The target is a DUF5615 domain-containing protein from Actinomycetes, and the binder is a nanobody, a single antibody domain that recognizes its partner mainly through three loops, CDR1 to CDR3. Every structure here is computed, and the changes in binding are likewise a model's forecasts, not laboratory observations. Residues are numbered sequentially along each chain.

Target sequence: MSAERLLLDEMFSPQLAQALHDDGFDVRAVAGDPSLAAASDVDVATWAARDGRRVLTENVRDYVPLVSALEPPLRLLLTSSRRYPRSRRNPAPLLKALTDWLGAGVDRGPIEWLP

Starting nanobody: QVQLQESGGGLVQAGGSLRLSCAAAGRTISDYDMGWFRQAPGKEREFVGTMFTEQDFPYYADSVKGRFIISRDNAKNTVYLQMNSLKPEDTAVYYCAAARYGGTLSSSYDYWGQGTQVTVSS

Backbone model:
């Protein structure tokens, strides 16, 4: 049973989070969350780790060092715009990849790439 | 195709150091996440660390952080694992692995070396 809960970093649209939520997944977006307005990457990561959420990000440089630095540890799902270009309205390839990933009942590591 | 060959394993006293090498052929390693994994007898294969391709930034398992250092030499098409302050619980067969998007799970890696034995005596 997948229990993965996501937080989309600020570069991903709130509409993507809403689409995943409509599909029955527990997904939130920084971009659509007033309580995270102007939050730093450290603040976002801290909130996500405390709330039991894996952060979706393209920003390996800023987020990977935080994985072991936080208590509880941060978990990451990494993606590349070269592989999954972001769309403002209907990012169908990214949405499908996330839906498939969230729906799979497989082992999860602390840092994974979206396949 | 990528062919990987580990070397540098052996017997070492606790507190000692070893440097493992993983020489690659077929493709340049600069396009891949290069991971190190290990497996002790009777245990599941365990993540040790990864050098990410998109960023030249290593990530380590908690059990080895601060003791092990991953580095890459693109001119030699080789990745290294410098193991310092070795402990008996580091005894295992060490594997080098490669994938375009590998991360921290062994199931995400496409190409594997044959492994090299590291034995740490007390």
């Amino acid at each position: 049973m997948s229990a993965e809960r996501l937080l989309l970093d600020e570069m991903f649209s709130p509409q993507l989070a809403q689409a995943l939520h409509d599909d029955g997944f527990d997904v939130r977006a920084v971009a659509g969350d007033p309580s995270l307005a102007a939050a730093s990457d450290v603040d976002v990561a801290t909130w996500a780790a405390r709330d039991g959420r894996r952060v979706l990000t393209e920003n390996v440089r800023d987020y990977v060092p935080l994985v072991s630095a936080l208590e509880p540890p941060l978990r990451l799902l990494l993606t590349s715009s070269r592989r999954y270009p972001r769309s403002r309205r209907n990012p169908a390839p990214l949405l499908k990849a996330l839906t498939d990933w969230l729906g799979a009942g497989v082992d999860r590591g602390p840092i994974e790439w979206l396949p | 195709q990528v062919q990987l060959q580990e070397s540098g394993g052996g017997l070492v006293q606790a507190g000692g150091s070893l440097r493992l090498s993983c020489a690659a052929a077929g493709r340049t390693i600069s396009d891949y996440d290069m991971g190190w994994f290990r497996q002790a007898p009777g245990k599941e294969r365990e993540f040790v660390g990864t050098m990410f391709t998109e960023q030249d930034f290593p990530y380590y398992a908690d059990s080895v952080k601060g003791r092990f250092i991953i580095s890459r030499d693109n001119a030699k098409n080789t990745v290294y694992l410098q193991m310092n302050s070795l402990k008996p619980e580091d005894t295992a067969v060490y594997y080098c692995a490669a994938a375009r998007y590998g991360g921290t799970l062994s199931s995400s890696y496409d190409y594997w070396g044959q492994g090299t034995q590291v034995t740490v005596s007390s």

In the modelled complex, the nanobody sits on a largely greasy patch of the target. One side of the patch is helical, with Val60, Val64, Pro65 and Val67. The other is built from strand residues Leu78, Ile111 and Trp113, with the loop residues Gly109 and Pro110 beside them. Arginines, including Arg61, Arg83 and Arg108, fringe the patch with positive charge.

CDR2 of the nanobody covers the helical side. Its Phe52 packs against target Val64, Leu78 and Ile111, Gln55 against Val60, Phe57 against Val64 and Pro65, and Tyr59 against Val64, Val67 and Ile111. CDR3 covers the strand side. There, Tyr101 packs against target Ser80, Arg83 and Trp113, and Leu105 against Arg108, Gly109 and Glu112. Thr104 packs against Pro110 and Ile111 and also makes two hydrogen bonds to the backbone of Ile111, one from its own backbone and one from its side chain. From CDR1, Asp33 hydrogen-bonds to Trp113.

## Variant 1: T104V

This change replaced the CDR3 threonine that both packs against target Pro110 and Ile111 and hydrogen-bonds to Ile111. Valine is similar in size but has no hydroxyl group.

Predicted binding was weaker, so the starting design remained the parent sequence. Val104 still packed against Pro110 and Ile111, but both hydrogen bonds to Ile111 were gone. Their loss probably outweighed the few contacts Phe57 and Gln55 gained on target Val60 and Arg61.

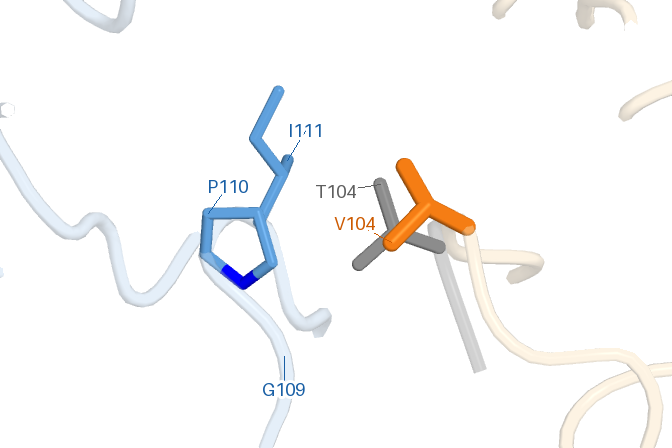
T104V, with the old side chain in gray, the new one in orange and target residues Gly109, Pro110 and Ile111 in blue. Here and below, any dashes link polar atoms that lie close in one sampled model; a bond that most other predictions lack is treated as absent in the text.

## Variant 2: T28S + D110E

Two conservative changes were made together, one in CDR1 and one in CDR3. Neither Thr28 nor Asp110 had a steady contact with the target. Serine is a slightly smaller hydroxyl residue than threonine, and glutamate keeps aspartate's negative charge on a longer side chain.

The pair was predicted to be beneficial, and both changes were carried forward into the parent sequence. Ser28 and Glu110 did not touch the target either, so the contacts do not explain the gain, nor can it be assigned to one of the two.

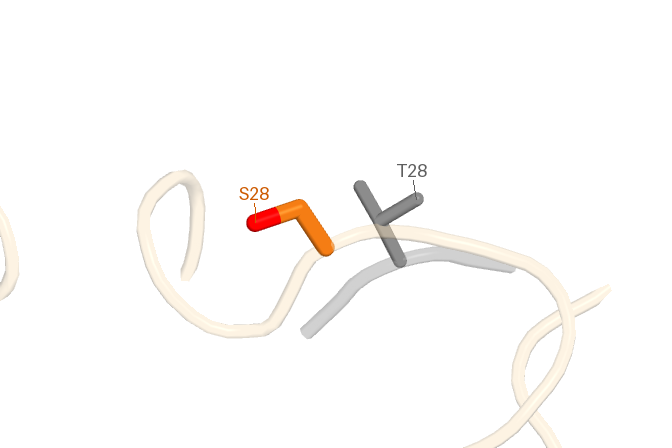
T28S in CDR1, where no target residue lies close enough to be drawn.

## Variant 3: Y59E + L105I

In the new parent sequence, Tyr59 of CDR2 packed against target Val67, Pro110 and Ile111, while Leu105 of CDR3 packed against Gly109 and Glu112. The first change put a negative charge in place of an aromatic ring; the second only rearranged a greasy side chain.

The combination was predicted to be strongly damaging and was dropped. The model could no longer place the nanobody with confidence, so there are no new contacts to interpret. A charged side chain among Val67, Pro110 and Ile111 is a likely contributor, though the share due to L105I is unknown.

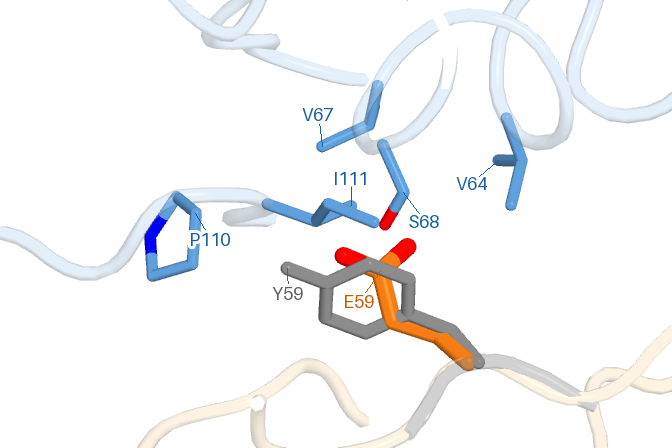
Y59E laid onto the parent's pose, near target residues Val64, Val67, Ser68, Pro110 and Ile111.

## Variant 4: Y59R + Y101F

Tyr59 was changed again, this time to a long, positively charged arginine. Alongside it, Tyr101 of CDR3, which packed against target Ser80, Arg83 and Trp113, lost its hydroxyl but kept its ring.

By the model, this variant was far less likely to bind, and the parent sequence stood. Again no reliable placement emerged. Arginine is a poor match for the greasy surface under position 59, which may account for much of the loss, but the two changes were not separated.

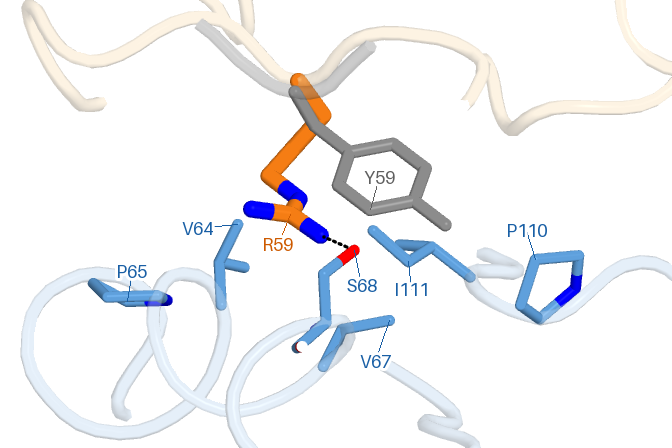
Y59R near target residues Val64, Pro65, Val67, Ser68, Pro110 and Ile111.

## Variant 5: Y59Q + L105D

Here Tyr59 became glutamine, which is polar but uncharged, and Leu105 became aspartate, which is short and negatively charged. The old residues made the same contacts as before: Tyr59 with target Val67, Pro110 and Ile111, and Leu105 with Gly109 and Glu112.

Predicted binding was much weaker, and neither change was kept. The model had no dependable arrangement to offer. Both substitutions gave up greasy surface, and Asp105 would also have brought a negative charge towards target Glu112; either could have contributed.

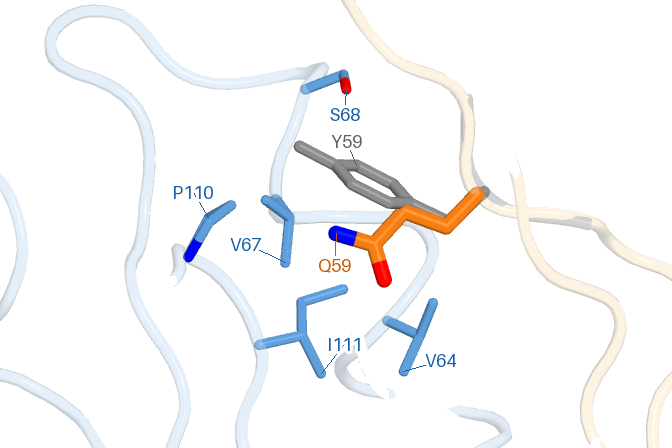
Y59Q laid onto the parent's pose, near target residues Val64, Val67, Ser68, Pro110 and Ile111.

## Variant 6: G102S

Gly102, in CDR3, made only slight contact with target Trp113. Serine adds a small polar side chain and makes the backbone less flexible.

The change was predicted to diminish binding, so glycine stayed. Ser102 formed a backbone-to-backbone hydrogen bond with Trp113, and Glu54 gained a salt bridge to target Arg82. Against that, Asp33 lost its hydrogen bond to Trp113, Thr104 lost its side-chain hydrogen bond to Ile111, and Phe52 let go of Val60. The new contacts apparently did not make up for those losses.

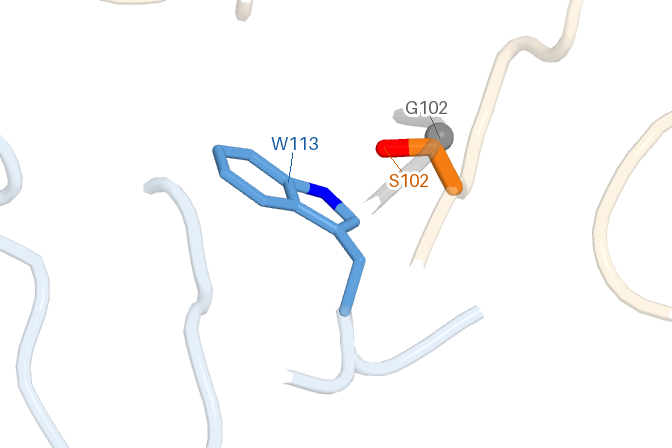
G102S beside target residue Trp113.

## Variant 7: Y59W + Y101F

Tryptophan kept an aromatic side chain at position 59, where Tyr59 packed against target Val67, Pro110 and Ile111, but a bulkier one. Y101F again removed the hydroxyl from the residue resting on Ser80, Arg83 and Trp113.

The pair was predicted to be highly deleterious and was set aside, with no trustworthy pose to examine. The larger ring system may not fit the space tyrosine filled, but Y101F was present too, so the cause remains open.

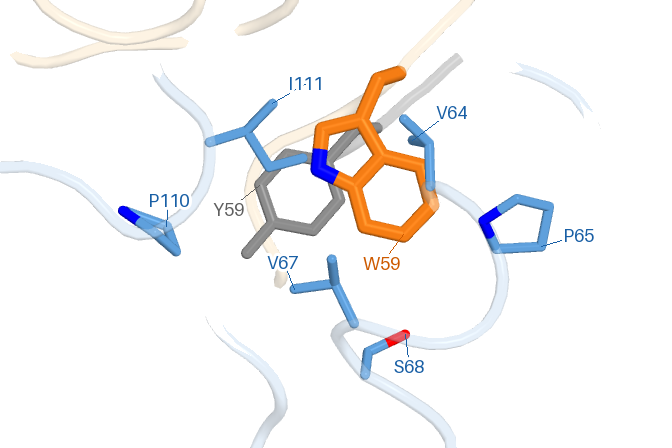
Y59W near target residues Val64, Pro65, Val67, Ser68, Pro110 and Ile111.

## Variant 8: F52S + Y101F

Phe52, in CDR2, packed against target Val60, Val64, Leu78 and Ile111, bridging the two sides of the patch. Serine is far smaller and polar. Y101F accompanied it, altering the tyrosine that packed against Ser80, Arg83 and Trp113.

The model expected a large drop in binding, and the parent sequence was unchanged. It did not settle on a credible pose. Losing a large aromatic side chain from a greasy surface is a plausible main cause, though not one this pair can prove.

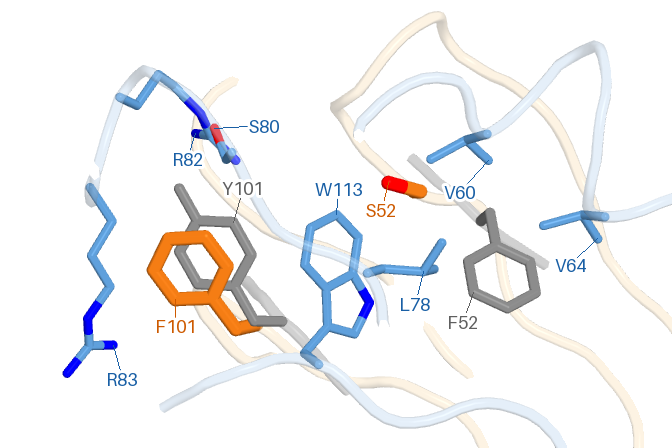
F52S and Y101F near target residues Val60, Val64, Leu78, Ser80, Arg82, Arg83 and Trp113.

## Variant 9: Q55N

Gln55, in CDR2, packed against target Arg61 in the parent sequence. Asparagine carries the same amide group on a shorter side chain.

This single change was predicted to boost binding, and Asn55 entered the parent sequence. It still packed against Arg61. Nearby, Glu54 gained a contact with target Val60, while Phe52 lost one with Leu78. That is an even exchange, so the contacts do not clearly explain the improvement.

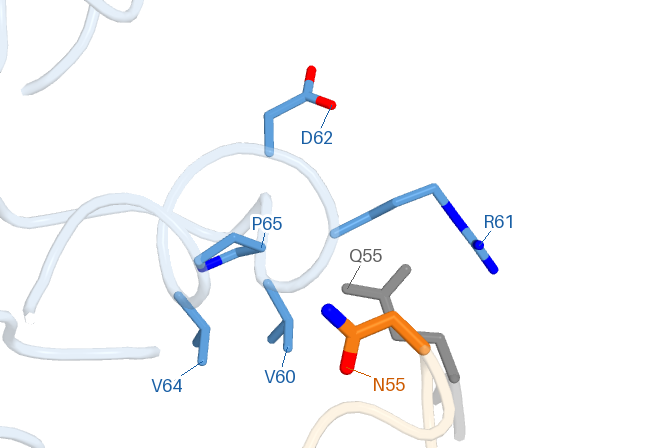
Q55N near target residues Val60, Arg61, Asp62, Val64 and Pro65.

## Variant 10: F52S + G103S

Phe52, now packed against target Val60, Val64 and Ile111, was again changed to serine. With it, Gly103 of CDR3, which made only light contact with Ile111 and Trp113, also became serine.

The outcome was predicted to be severely damaging, and both original residues stayed. No interface could be modelled with confidence. The loss of Phe52's greasy bulk would fit this result, but the effect of G103S cannot be judged separately.

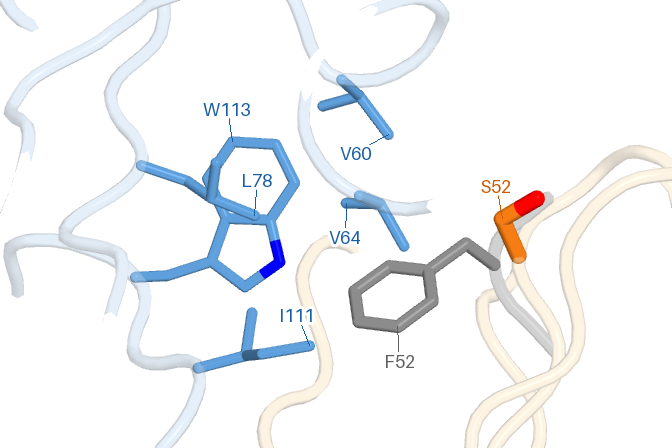
F52S laid onto the parent's pose, near target residues Val60, Val64, Leu78, Ile111 and Trp113.

## Variant 11: N55Y + Y59F

Asn55, packed against target Arg61, was changed to a large aromatic residue. Tyr59, packed against Val67 and Ile111, lost only its hydroxyl.

The variant was less likely to bind, by the model, and the parent sequence was retained. Yet Tyr55 reached both Val60 and Arg61, and Phe59 packed against Val67, Pro110 and Ile111. The only contact lost was Glu54 on Val60. Packing therefore does not explain the decline, and either change could be responsible.

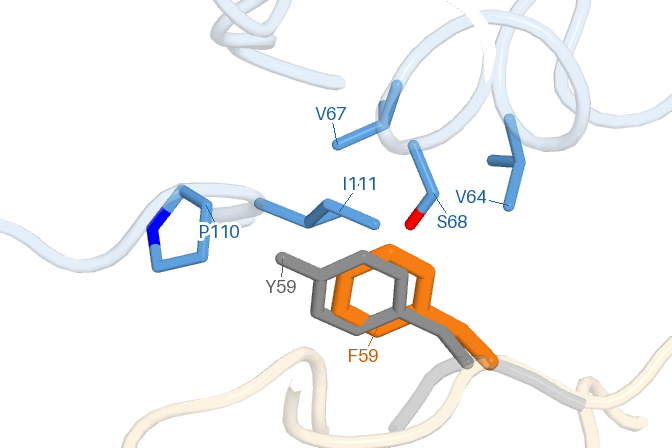
Y59F near target residues Val64, Val67, Ser68, Pro110 and Ile111.

## Variant 12: D33E + Y59D

Asp33, in CDR1, hydrogen-bonded to target Trp113; glutamate keeps its charge but is longer. Tyr59, on Val67 and Ile111, became a short, charged aspartate.

Predicted binding fell sharply, and the parent sequence was kept. The model gave no firm placement for the altered nanobody. A charge in place of the tyrosine ring is again a reasonable suspect, while the cost of lengthening Asp33 remains untested on its own.

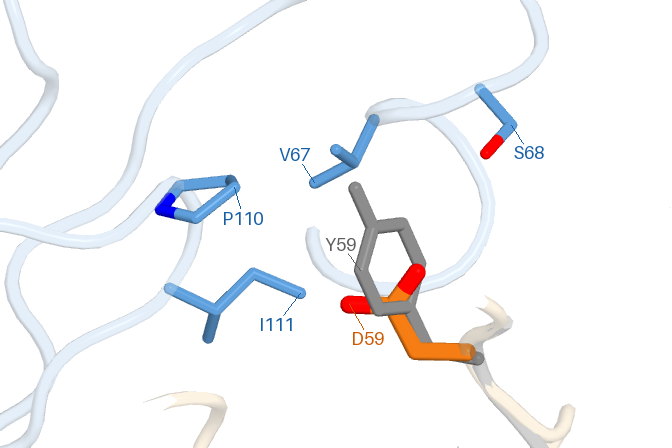
Y59D laid onto the parent's pose, near target residues Val67, Ser68, Pro110 and Ile111.

## Variant 13: F57I + P58T

Phe57, in CDR2, packed against target Val64 and Pro65. Its neighbor Pro58 had no steady contact. Isoleucine is greasy but smaller than phenylalanine, and threonine is more flexible in its backbone than proline.

Together the changes were predicted to be advantageous, and both joined the parent sequence. Ile57 packed against Val60, Arg61, Val64 and Pro65, Thr58 lightly touched Val64, and Phe52 gained contacts with Leu78 and Trp113. This broader greasy contact probably helped, although the two changes cannot be credited separately.

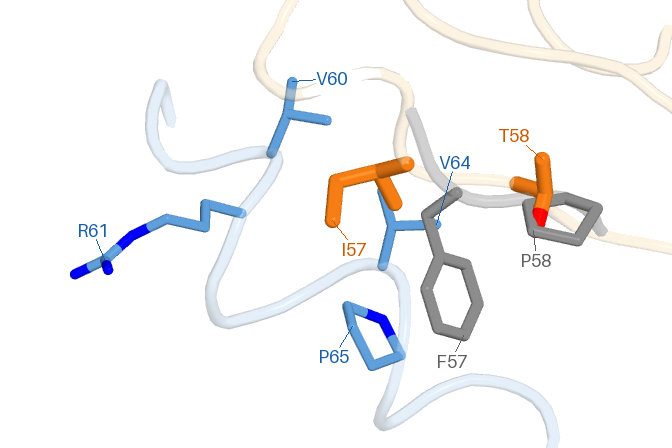
F57I and P58T near target residues Val60, Arg61, Val64 and Pro65.

## Variant 14: T53S + S108R

Neither Thr53 in CDR2 nor Ser108 in CDR3 had a steady target contact. The first change was a small trim; the second introduced a long, positively charged side chain.

The pair was predicted to be neutral, and the parent sequence was left as it was. Ser53 still made no contact. Arg108 packed against target Pro115 and hydrogen-bonded to the backbone of Trp113, but it also lay close to Arg83. Repulsion between the two positive charges may have cancelled the benefit.

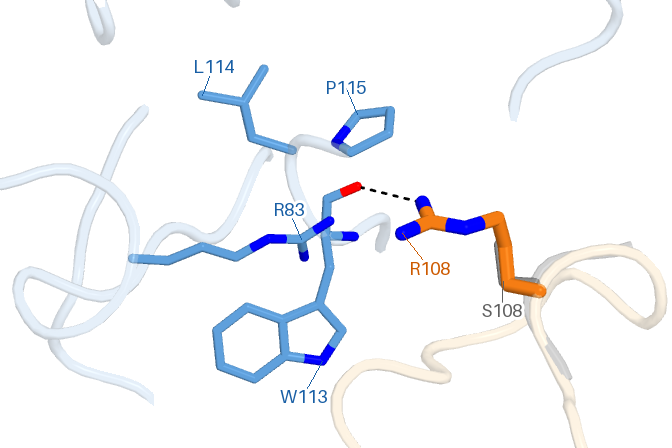
S108R near target residues Arg83, Trp113, Leu114 and Pro115.

## Variant 15: F52V

Phe52 now packed against target Val60, Val64, Leu78, Ile111 and Trp113. Valine is also greasy, but much smaller and not aromatic. This time nothing else was changed.

The substitution was predicted to be very damaging, and Phe52 stayed. Val52 touched only Val60, and Glu54 lost its own contact there. Greasy character alone was evidently not enough in the model; the reach of the larger side chain seems to matter.

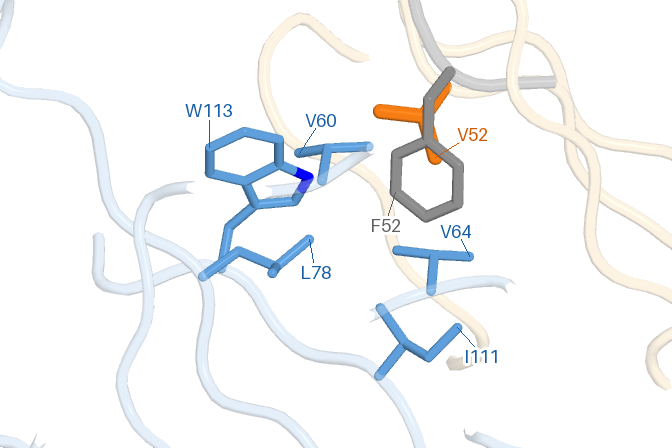
F52V near target residues Val60, Val64, Leu78, Ile111 and Trp113.

## Variant 16: T104V

The threonine-to-valine change was made again, now in the improved parent sequence. Thr104 packed against target Ile111 and held its backbone with both hydrogen bonds.

Once more, predicted binding was weaker, and threonine was kept. Val104 still packed against Ile111, but both hydrogen bonds disappeared, and Leu105 lost its contact with Gly109. As before, the missing hydrogen bonds are the likeliest reason.

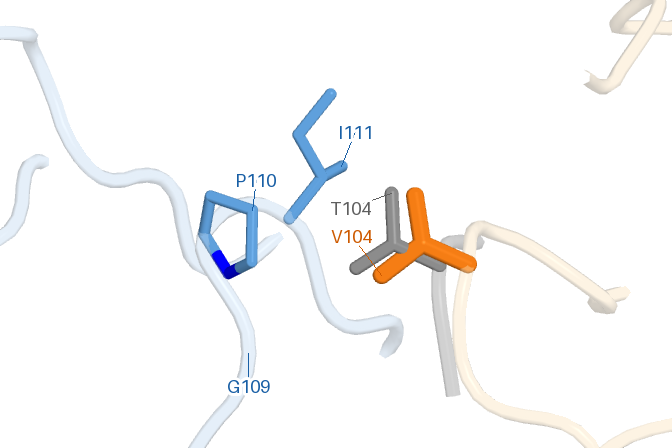
T104V near target residues Gly109, Pro110 and Ile111.

## The best design

The best design overall was the parent sequence formed at variant 13, which carries T28S + D110E + Q55N + F57I + P58T. Its predicted binding is far stronger than that of the starting nanobody.

Final nanobody: QVQLQESGGGLVQAGGSLRLSCAAAGRSISDYDMGWFRQAPGKEREFVGTMFTENDITYYADSVKGRFIISRDNAKNTVYLQMNSLKPEDTAVYYCAAARYGGTLSSSYEYWGQGTQVTVSS

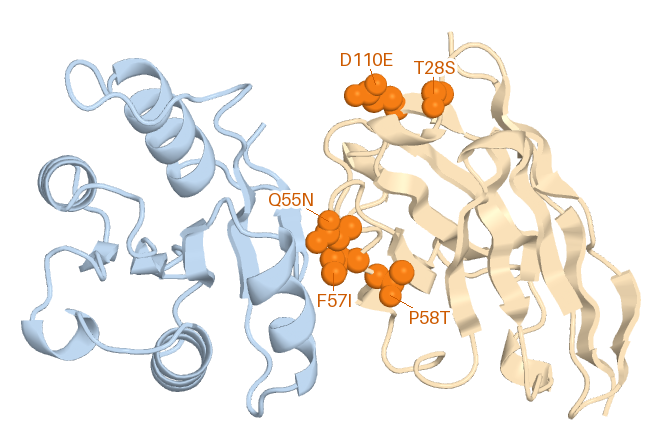
The whole final complex, with the target in pale blue, the nanobody in pale orange and the side chains that differ from the start as orange spheres.

## What this target wants from a binder

The predictions favor a large aromatic side chain at the center of the greasy patch. Phe52 fills this role, spanning target Val60, Val64, Leu78, Ile111 and Trp113. Valine in its place was strongly damaging on its own, and serine failed in both pairs that contained it.

At position 104, the predictions favor a side chain that can both pack and hydrogen-bond. Threonine beat valine in two different parent sequences, which makes it the best-supported choice after Phe52.

Tyr59 is best kept against Val67 and Ile111. Charged, polar and other aromatic replacements all did worse, but always alongside a second change, so its own importance is likely rather than proven. The same caution covers Tyr101 on Ser80, Arg83 and Trp113, Leu105 on Gly109 and Glu112, and Asp33 on Trp113: no variant that altered them improved on its parent, but none altered them alone.

Along the helix, the predictions favor a short amide at position 55, and a compact greasy residue at 57 when paired with threonine at 58. Gly102 is better left as glycine. The main things to avoid are shrinking Phe52, removing Thr104's hydrogen bonds and, more tentatively, placing charge at position 59. An added positive charge near Arg83 offered no predicted gain. Finally, T28S + D110E helped without touching the target, a reminder that visible contacts do not account for every predicted improvement.